User: The target is a plasmid stabilization protein from Thermoprotei.

Target sequence: MGCEIKLGRSAGKFLRKTSKDLAKRIHERLRGLSENPICEEKLKGRLKELCKTRVGSYRIAYQLKPCTIIVIDIGHRERFYEKLRHLLK

Starting nanobody, numbered sequentially rather than by an antibody scheme: EVQLVESGGGVVQPGGSLRLSCAASGFTFGEFSMYWYRQAAGIERELIASITFFGLPGYVDSVKGRFTISRDNSENTMYLQMNSLRAEDTGLYYCAAGLNLFFPSMRTPGYWGQGTLVTVSS

In silico complex, binder last:
């Protein structure tokens, strides 16, 4: 039942630089999405094709495709939308 | 051409240590999760350790606390430090790789090495 997770460059970079504790929590959250691939919260405006989920004060932006979850970015809630808009330009 | 080449196997006494290496070429190493499997005689290959492309390790219970997986992306190499070796650790140890593969229980890695033999005997 587990669906594939693909990480974009920004999300991969975040995971390489963040603390091991946060990386482990994000890893477990992504395992849950792989097992139950749903759009927990849809973003608005020109980001409306993206989904969001949360780990503490951090947010994960992702796109759902047939049995594939594409993680676009991972970032702190305070700069989440600014960073995401910049990455998608 | 993708190549995974294991080294470091040998004969060691119970309680001893070995360090296995897996040298990779032919792909962008930092984008791949890496795995160690082992195969004892008459048994199917089993996953024993994994490390994601972002460096998060995982272990099966039988090796947890005794084995340490690591990777050096600048050297395109993965390692397995094996301590407190037991007779039951005897087997052929394989390196494997999969692109962005977090959860190998859902998919089999796409690239495999030839294996390096570890013999633990008294």
């Amino acid at each position: 039942m587990g669906c594939e997770i693909k990480l974009g460059r920004s999300a991969g970079k975040f995971l390489r630089k963040t603390s091991k504790d946060l990386a482990k929590r994000i890893h477990e959250r992504l395992r849950g999405l792989s097992e139950n691939p749903i759009c927990e919260e849809k973003l608005k405006g020109r980001l409306k094709e993206l989904c969001k989920t949360r780990v503490g004060s951090y947010r994960i932006a992702y796109q759902l495709k047939p049995c594939t979850i594409i993680v676009i970015d991972i970032g702190h809630r305070e700069r989440f939308y600014e960073k995401l808009r910049h990455l998608l330009k | 051409e993708v190549q995974l080449v294991e080294s470091g196997g040998g004969v060691v006494q119970p309680g001893g240590s070995l360090r296995l290496s897996c040298a990779a070429s032919g792909f962008t190493f930092g984008e791949f999760s890496m795995y160690w499997y082992r195969q004892a005689a008459g048994i199917e290959r089993e996953l024993i350790a994994s490390i994601t492309f972002f460096g998060l390790p995982g272990y099966v219970d039988s090796v947890k606390g005794r084995f340490t997986i690591s990777r050096d992306n600048s050297e395109n190499t993965m390692y397995l430090q094996m301590n407190s070796l037991r007779a039951e650790d005897t087997g052929l140890y394989y390196c494997a790789a999969g692109l962005n593969l977090f959860f190998p229980s859902m998919r089999t890695p796409g690239y495999w090495g030839q294996g390096t033999l570890v013999t633990v005997s008294s």

All structures and binding changes here are computed predictions, not lab measurements.

F to E at position 53 of the binder: good idea or bad idea for binding?

Expert: Bad idea; predicted binding drops sharply. In CDR2, F53 rests against the target's L7, G12 and R16, whereas the E53 design has no reliable placement on the target. A charged carboxylate is probably a poor substitute for a ring covering this largely nonpolar patch.

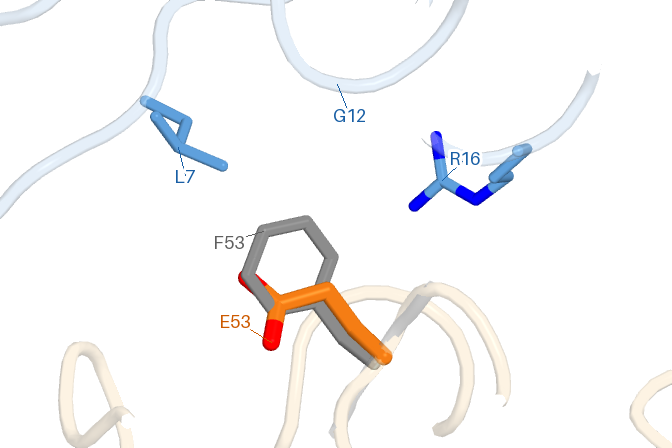
F to E at position 53, overlaid on the earlier pose, with the old side chain gray, the new one orange and target residues L7, G12 and R16 blue. Each close-up shows one of several predicted models, with close polar atoms joined by dashes; a bond that most other predictions lack is treated as absent in the text.

User: How does F to V at position 54 compare with the best design so far, still the starting one?

Expert: It falls short in predicted affinity. F54, also in CDR2, touches the target's helical residues L15, A23 and H27. With valine, the binding arrangement becomes uncertain. Valine is hydrophobic too, so the loss suggests that size and shape matter here.

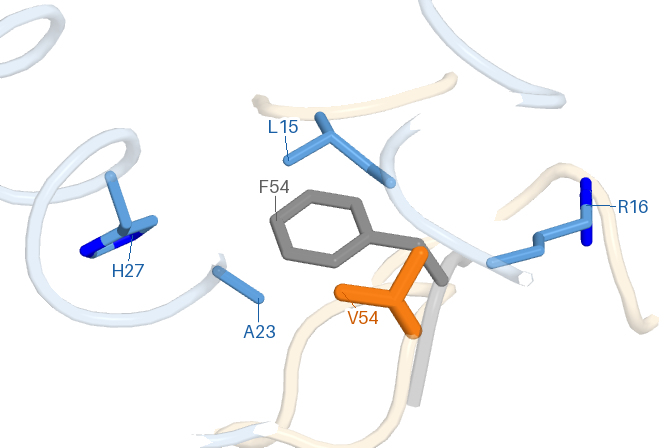
F to V at position 54, with target residues L15, R16, A23 and H27.

User: Claim: a design with F to K at position 102 and F to N at position 103 binds about as well as the start. True or false?

Expert: False; it is predicted to bind far worse. In CDR3, F102 has no stable contact, but F103 nestles among the target's I5, H27, L30, R31 and S34. The mutated design finds no dependable pose. Losing the F103 ring is a plausible cause, though the two mutations cannot be separated.

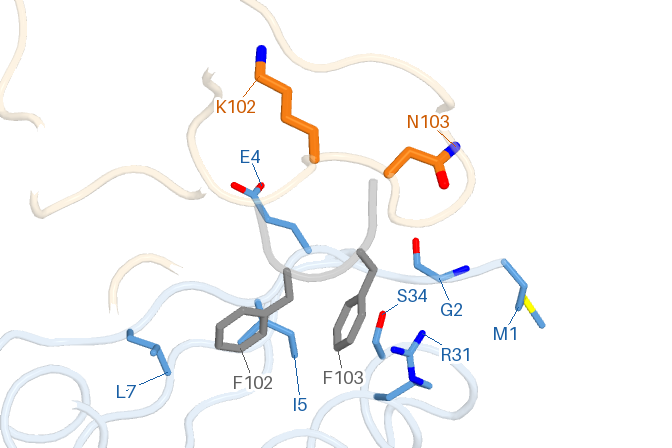
F to K at position 102 and F to N at position 103, overlaid on the earlier pose, with target residues including I5, R31 and S34.

User: Does F to I at position 102 reduce the binder's hold on the target?

Expert: No, the modelled hold becomes firmer. Where F102 has no lasting contact, I102 lies against the target's I5, L7 and L30 and forms a backbone hydrogen bond with I5. The binder's N100 gains another with target L7. Isoleucine favors extended backbones, which may help CDR3 pair with this target strand. The mutation is kept.

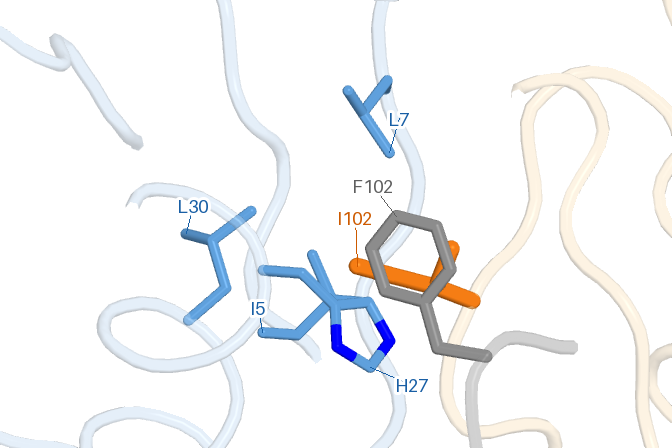
F to I at position 102, with target residues I5, L7, H27 and L30.

User: Could G to S at position 30, L to F at position 56 and P to R at position 104 together weaken the interaction?

Expert: Unlikely; they are expected to strengthen it. In CDR2, F56 keeps leucine's contacts with target K24 and H27 and also reaches K20 and A23. P104 only grazes target E4, while R104 bonds backbone to backbone with G2, perhaps helped by the removal of proline's constraints. In CDR1, S30 gives up glycine's faint contact with target R16.

The pose shifts, with binder N100 moving from target L7 to E4 and I5, and binder F54 leaving target A23. No single mutation can take the credit, and all three carry forward.

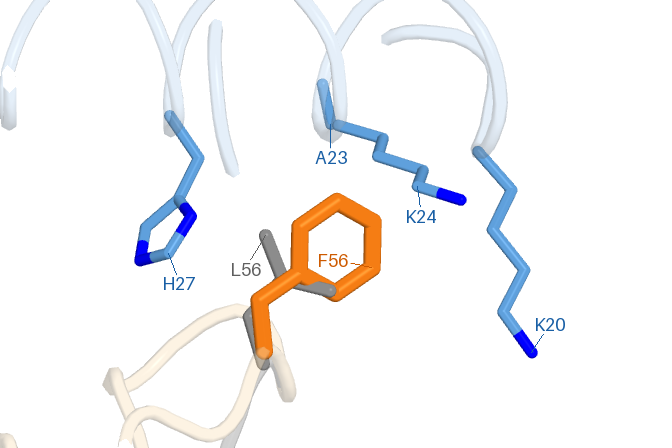
L to F at position 56, with target residues K20, A23, K24 and H27.

User: Say whether L to K at position 99 raises binding.

Expert: It does, in the prediction. Neither residue at this CDR3 position touches the target consistently, although the binder's R107 gains a hydrogen bond to target T68. The effect may be indirect, as the contacts offer no clear explanation. K99 joins the best design so far.

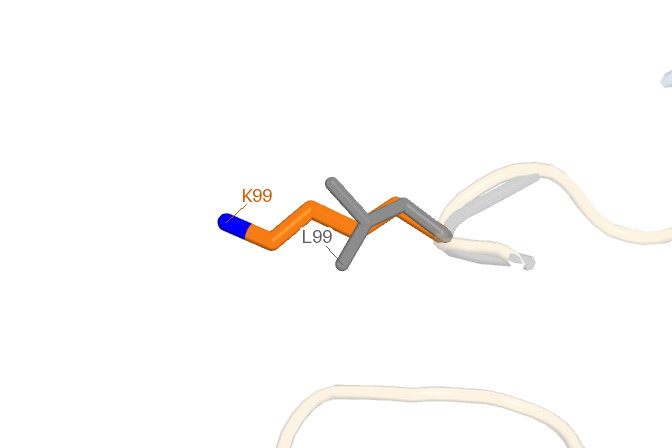
L to K at position 99, with no target residue near enough to draw.

User: E to D at position 31, F to V at position 54 and M to P at position 106: good idea or bad idea?

Expert: Bad idea; computed binding falls steeply. D31 forms a salt bridge and a backbone hydrogen bond with target R16, which E31 hardly reaches. But V54 only brushes the ring's former target partners, L15 and H27, and P106 loses methionine's contact with target M1. The pose shifts, and the binder's F53, F56 and F103 lose some packing. These losses seem to outweigh the new bonds, and the set is dropped.

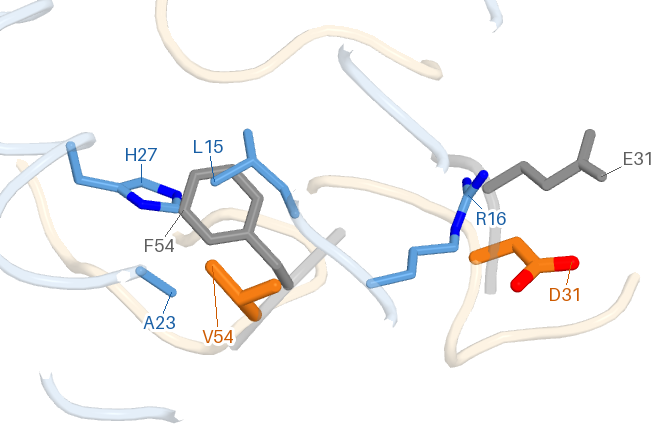
F to V at position 54 and E to D at position 31, with target residues L15, R16, A23 and H27.

User: How does F to V at position 54 alone compare with the best design so far?

Expert: Its predicted affinity falls far short. V54 keeps target L15 but trades H27 for R16. The binder's T52 picks up target H27, while binder F103 loses it and binder F56 loses target A23. The F54 ring may therefore both cover the helical surface and help seat the other aromatic residues.

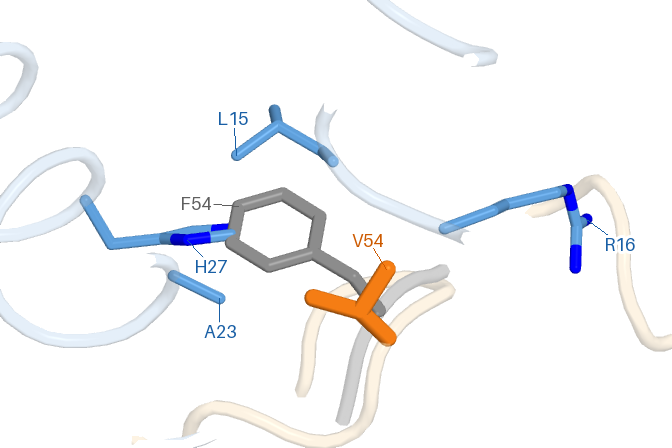
F to V at position 54, beside target residues L15, R16, A23 and H27.

User: Claim: on the best design so far, F to E at position 53 leaves binding about equal. True or false?

Expert: False; modelled binding is much worse. F53 here covers the target's L7, G12, L15 and R16, and glutamate again leaves no convincing pose. The gains elsewhere apparently cannot replace this ring, nor can any attraction to nearby R16.

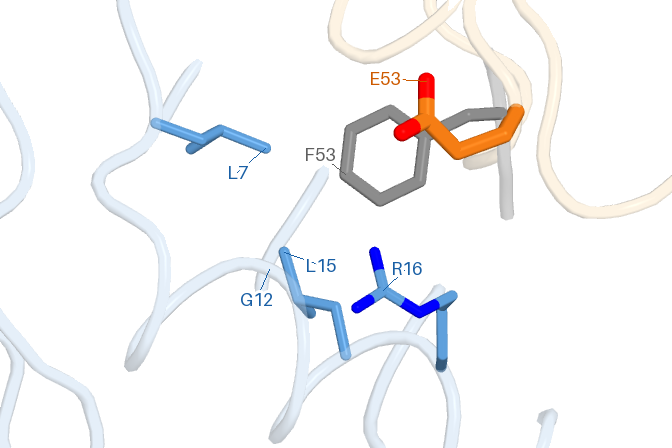
F to E at position 53, with target residues L7, G12, L15 and R16.

User: Do F to V at position 54 and G to N at position 58 together reduce the hold?

Expert: Yes, the predicted hold is greatly reduced. In CDR2, N58 adds a hydrogen bond to target R31 where glycine has no regular partner. However, V54 again swaps target H27 for R16, binder F53 loses target L15, and binder F103 loses target S34. Valine alone causes a large drop, so this says little about N58.

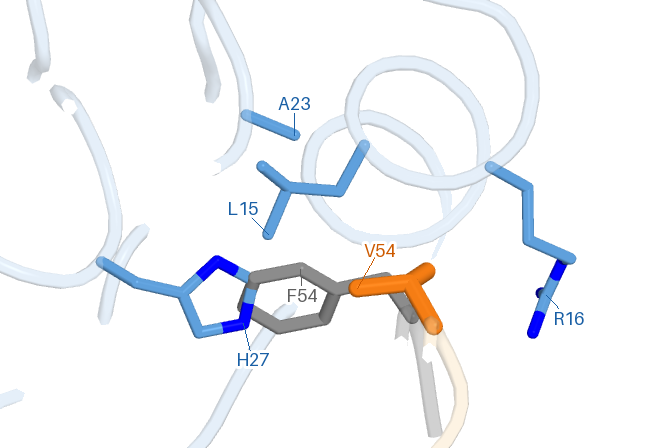
F to V at position 54, near target residues L15, R16, A23 and H27.

User: Could N to F at position 100 weaken the interaction?

Expert: Yes, it is expected to weaken it considerably. In CDR3, N100 lies along the target's E4, I5 and K6 and hydrogen-bonds to E4. F100 still touches E4 and K6 but loses I5 and that bond, and the link from binder R107 to target T68 disappears. This stretch of strand seems to suit a compact polar group better than a bulky ring.

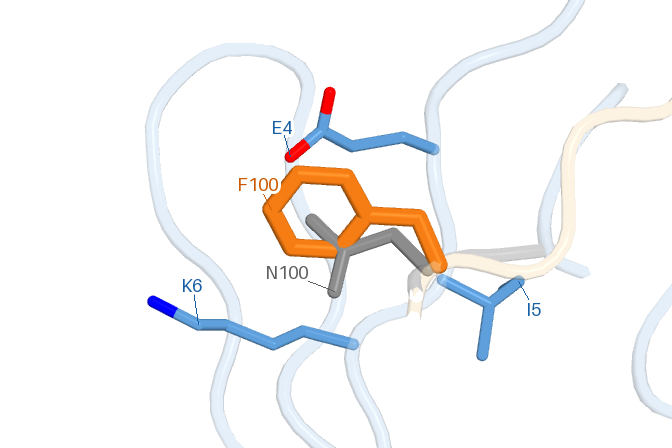
N to F at position 100, with target residues E4, I5 and K6.

User: Say whether T to A at position 52 with M to P at position 106 raises binding.

Expert: It doesn't; it lowers predicted binding. A52 loses threonine's light touch on target H27, and P106 loses target M1. The binder's R104 and S105 lose their hydrogen bonds to target G2, and its R107 gains target C67 but loses the salt bridge with E4. Proline may distort this part of CDR3, though the alanine could contribute.

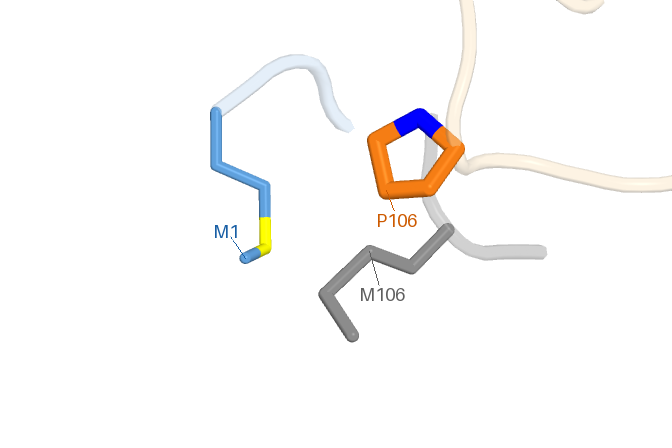
M to P at position 106, with target residue M1.

User: F to L at position 103: good idea or bad idea?

Expert: Bad idea; predicted affinity drops a long way. Leucine retains the target's I5, L30 and R31 but misses H27 and S34. Binder N100 also loses target I5, and binder R107 its bond to target T68. Hydrophobicity alone appears insufficient, and a broad, flat ring probably spans this helix better.

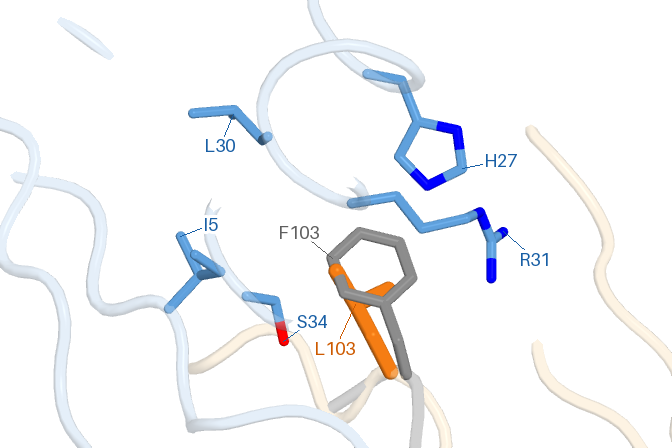
F to L at position 103, with target residues I5, H27, L30, R31 and S34.

User: How does N to G at position 100 compare with the best design so far?

Expert: It falls short in computed affinity. Glycine loses the hydrogen bond to target E4 and merely skims I5, K6 and L7. Binder F54 regains target A23, but binder R107 loses target T68. Both glycine and phenylalanine lack asparagine's side-chain amide, which supports a role for its hydrogen bonding.

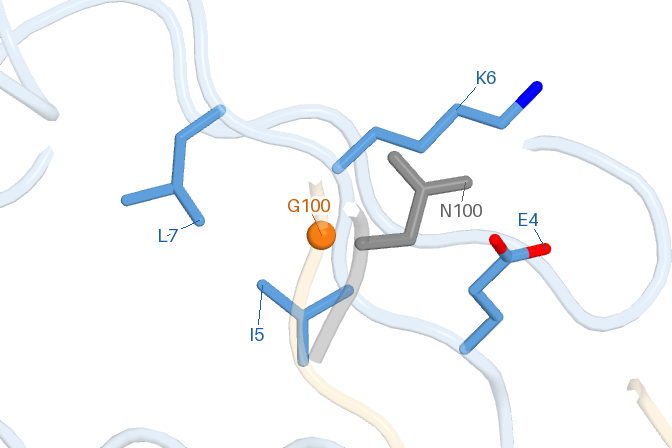
N to G at position 100, with target residues E4, I5, K6 and L7.

User: Claim: L to V at position 101 leaves binding about the same. True or false?

Expert: False; the design is predicted to bind worse. L101 pairs its backbone with target I5 and sits against I5 and L7, whereas V101 contacts E4 instead. Binder I102 takes over the backbone bond, and binder N100 moves from target E4 and I5 to L7. The shorter, branched side chain seems to change how CDR3 lines up with the strand.

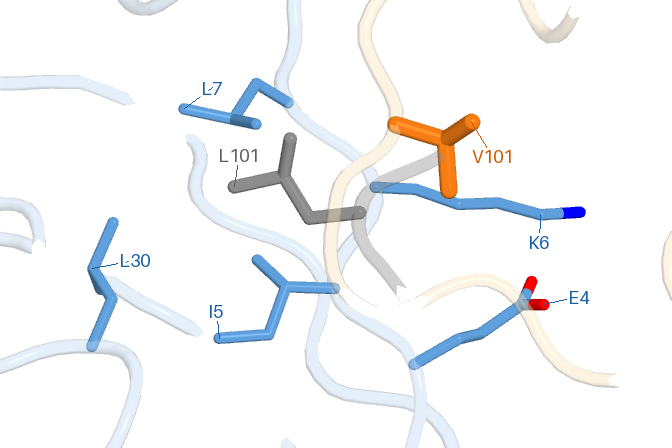
L to V at position 101, with target residues E4, I5, K6, L7 and L30.

User: Do E to D at position 31 and G to N at position 58 together reduce the hold?

Expert: No, the predicted hold becomes firmer. D31 turns a marginal contact with target R16 into a salt bridge, and N58 hydrogen-bonds to target H27 and R31, which glycine does not engage. Binder R104 gains a salt bridge with target E35, although binder F53 and F103 lose target L15 and L30, respectively.

Both mutations are kept, with their separate contributions unknown. Each appears earlier alongside V54, which may mask a benefit.

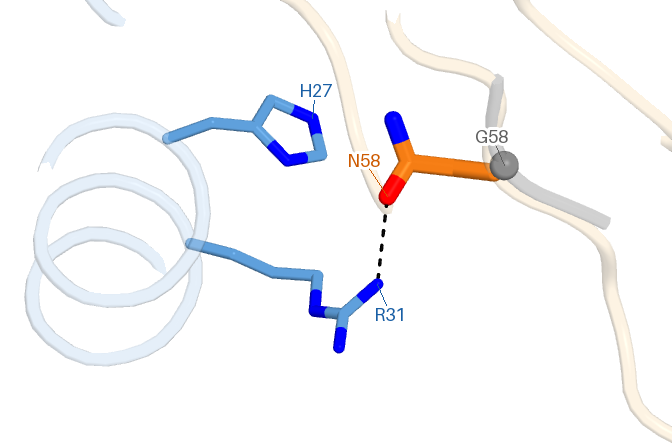
G to N at position 58, with target residues H27 and R31.

User: Could F to D at position 103 weaken the interaction?

Expert: Yes, it is predicted to weaken it severely. F103 now leans on the target's H27, R31 and S34, and with aspartate no trustworthy pose emerges. A short, charged group probably cannot replace the ring's surface, even with the positive R31 nearby.

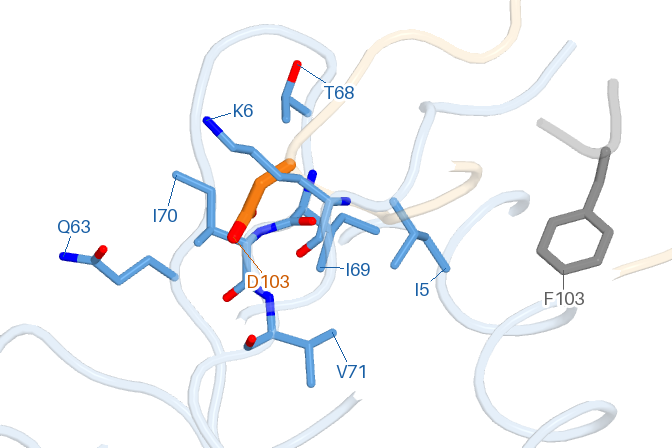
F to D at position 103, overlaid on the earlier pose, with target residues including I5, K6, T68 and I70.

User: Say whether combining L to Q at position 101, F to L at position 103 and R to S at position 107 raises binding.

Expert: It doesn't; modelled binding is far lower. Q101 loses leucine's backbone bond and close fit with the target strand. L103 touches target I5 and R31 but gives up H27 and S34. S107 hydrogen-bonds to target E4, yet lacks arginine's salt bridge there and its bonds to P66 and T68. Binder N100 also slips toward target L7. L103 alone is costly in an earlier design, so the share of the other two mutations is unclear.

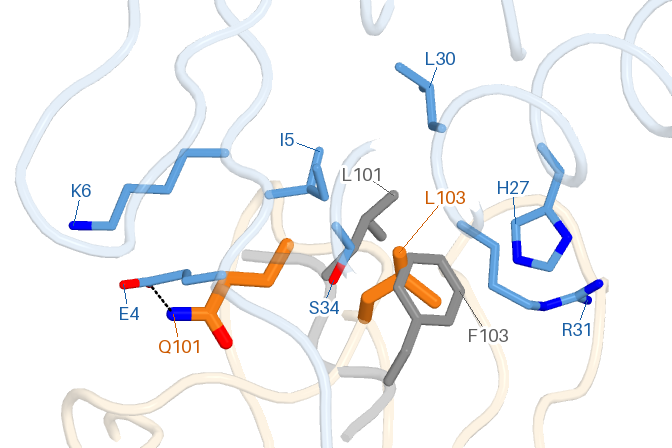
F to L at position 103 and L to Q at position 101, with target residues including E4, I5, H27 and R31.

User: M to P at position 106 on its own: good idea or bad idea?

Expert: Bad idea; predicted binding drops heavily. Methionine's contact with target M1 vanishes, and binder N100 leaves target E4 and I5 for L7 and R16. Proline removes both a long nonpolar side chain and a backbone NH, so lost packing, an altered loop shape or both may be responsible.

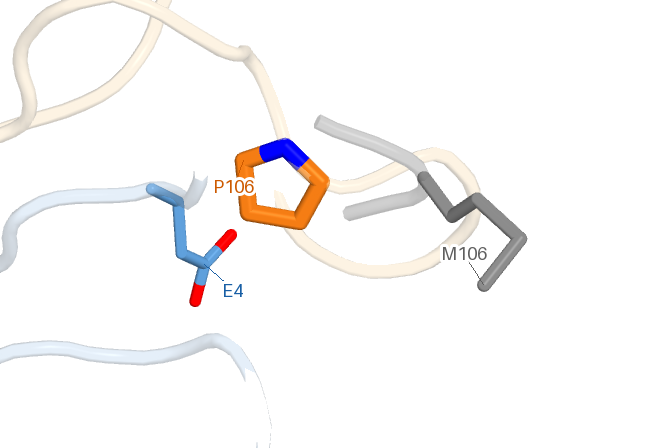
M to P at position 106, with the old binder overlaid on the new pose and target residue E4 drawn.

User: Which design is best overall, and what does this target want from a binder?

Expert: The best is the design that adds D31 and N58 to the retained S30, F56, K99, I102 and R104. It is predicted to bind far better than the start, with a confidently modelled interface.

Final sequence: EVQLVESGGGVVQPGGSLRLSCAASGFTFSDFSMYWYRQAAGIERELIASITFFGFPNYVDSVKGRFTISRDNSENTMYLQMNSLRAEDTGLYYCAAGKNLIFRSMRTPGYWGQGTLVTVSS

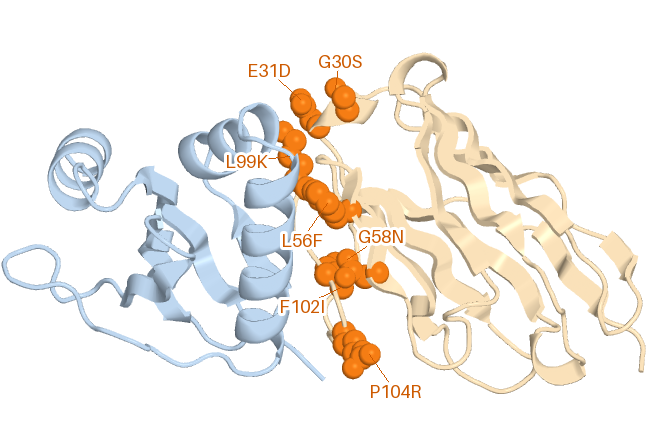
The whole final complex, with the target pale blue, the binder pale orange and side chains that differ from the start as orange spheres.

The predictions favor aromatic rings against the target's helices and the adjoining surface: binder F53 on target L7, G12 and R16, binder F54 on target L15 and H27, and binder F103 on target H27, R31 and S34. The binder's F56 extends this cover, though its benefit is not isolated.

They also favor a CDR3 that runs along the target's N-terminal strand. This means a small hydrogen-bonding side chain at position 100 for target E4, leucine at 101 for target I5 and L7, and methionine at 106 for target M1. Isoleucine at 102 and lysine at 99 each help when introduced, despite having no steady contact in the final complex.

Polar partners surround this core. Binder D31 meets target R16, binder N58 meets target H27 and R31, and the arginines at 104 and 107 meet target E35 and E4, although these positions change only in combinations.

The predictions argue against acidic residues at 53 or 103, smaller aliphatic residues at 54 or 103, phenylalanine or glycine at 100, valine at 101 and proline at 106. They favor adding polar contacts while keeping the aromatic packing and strand pairing intact.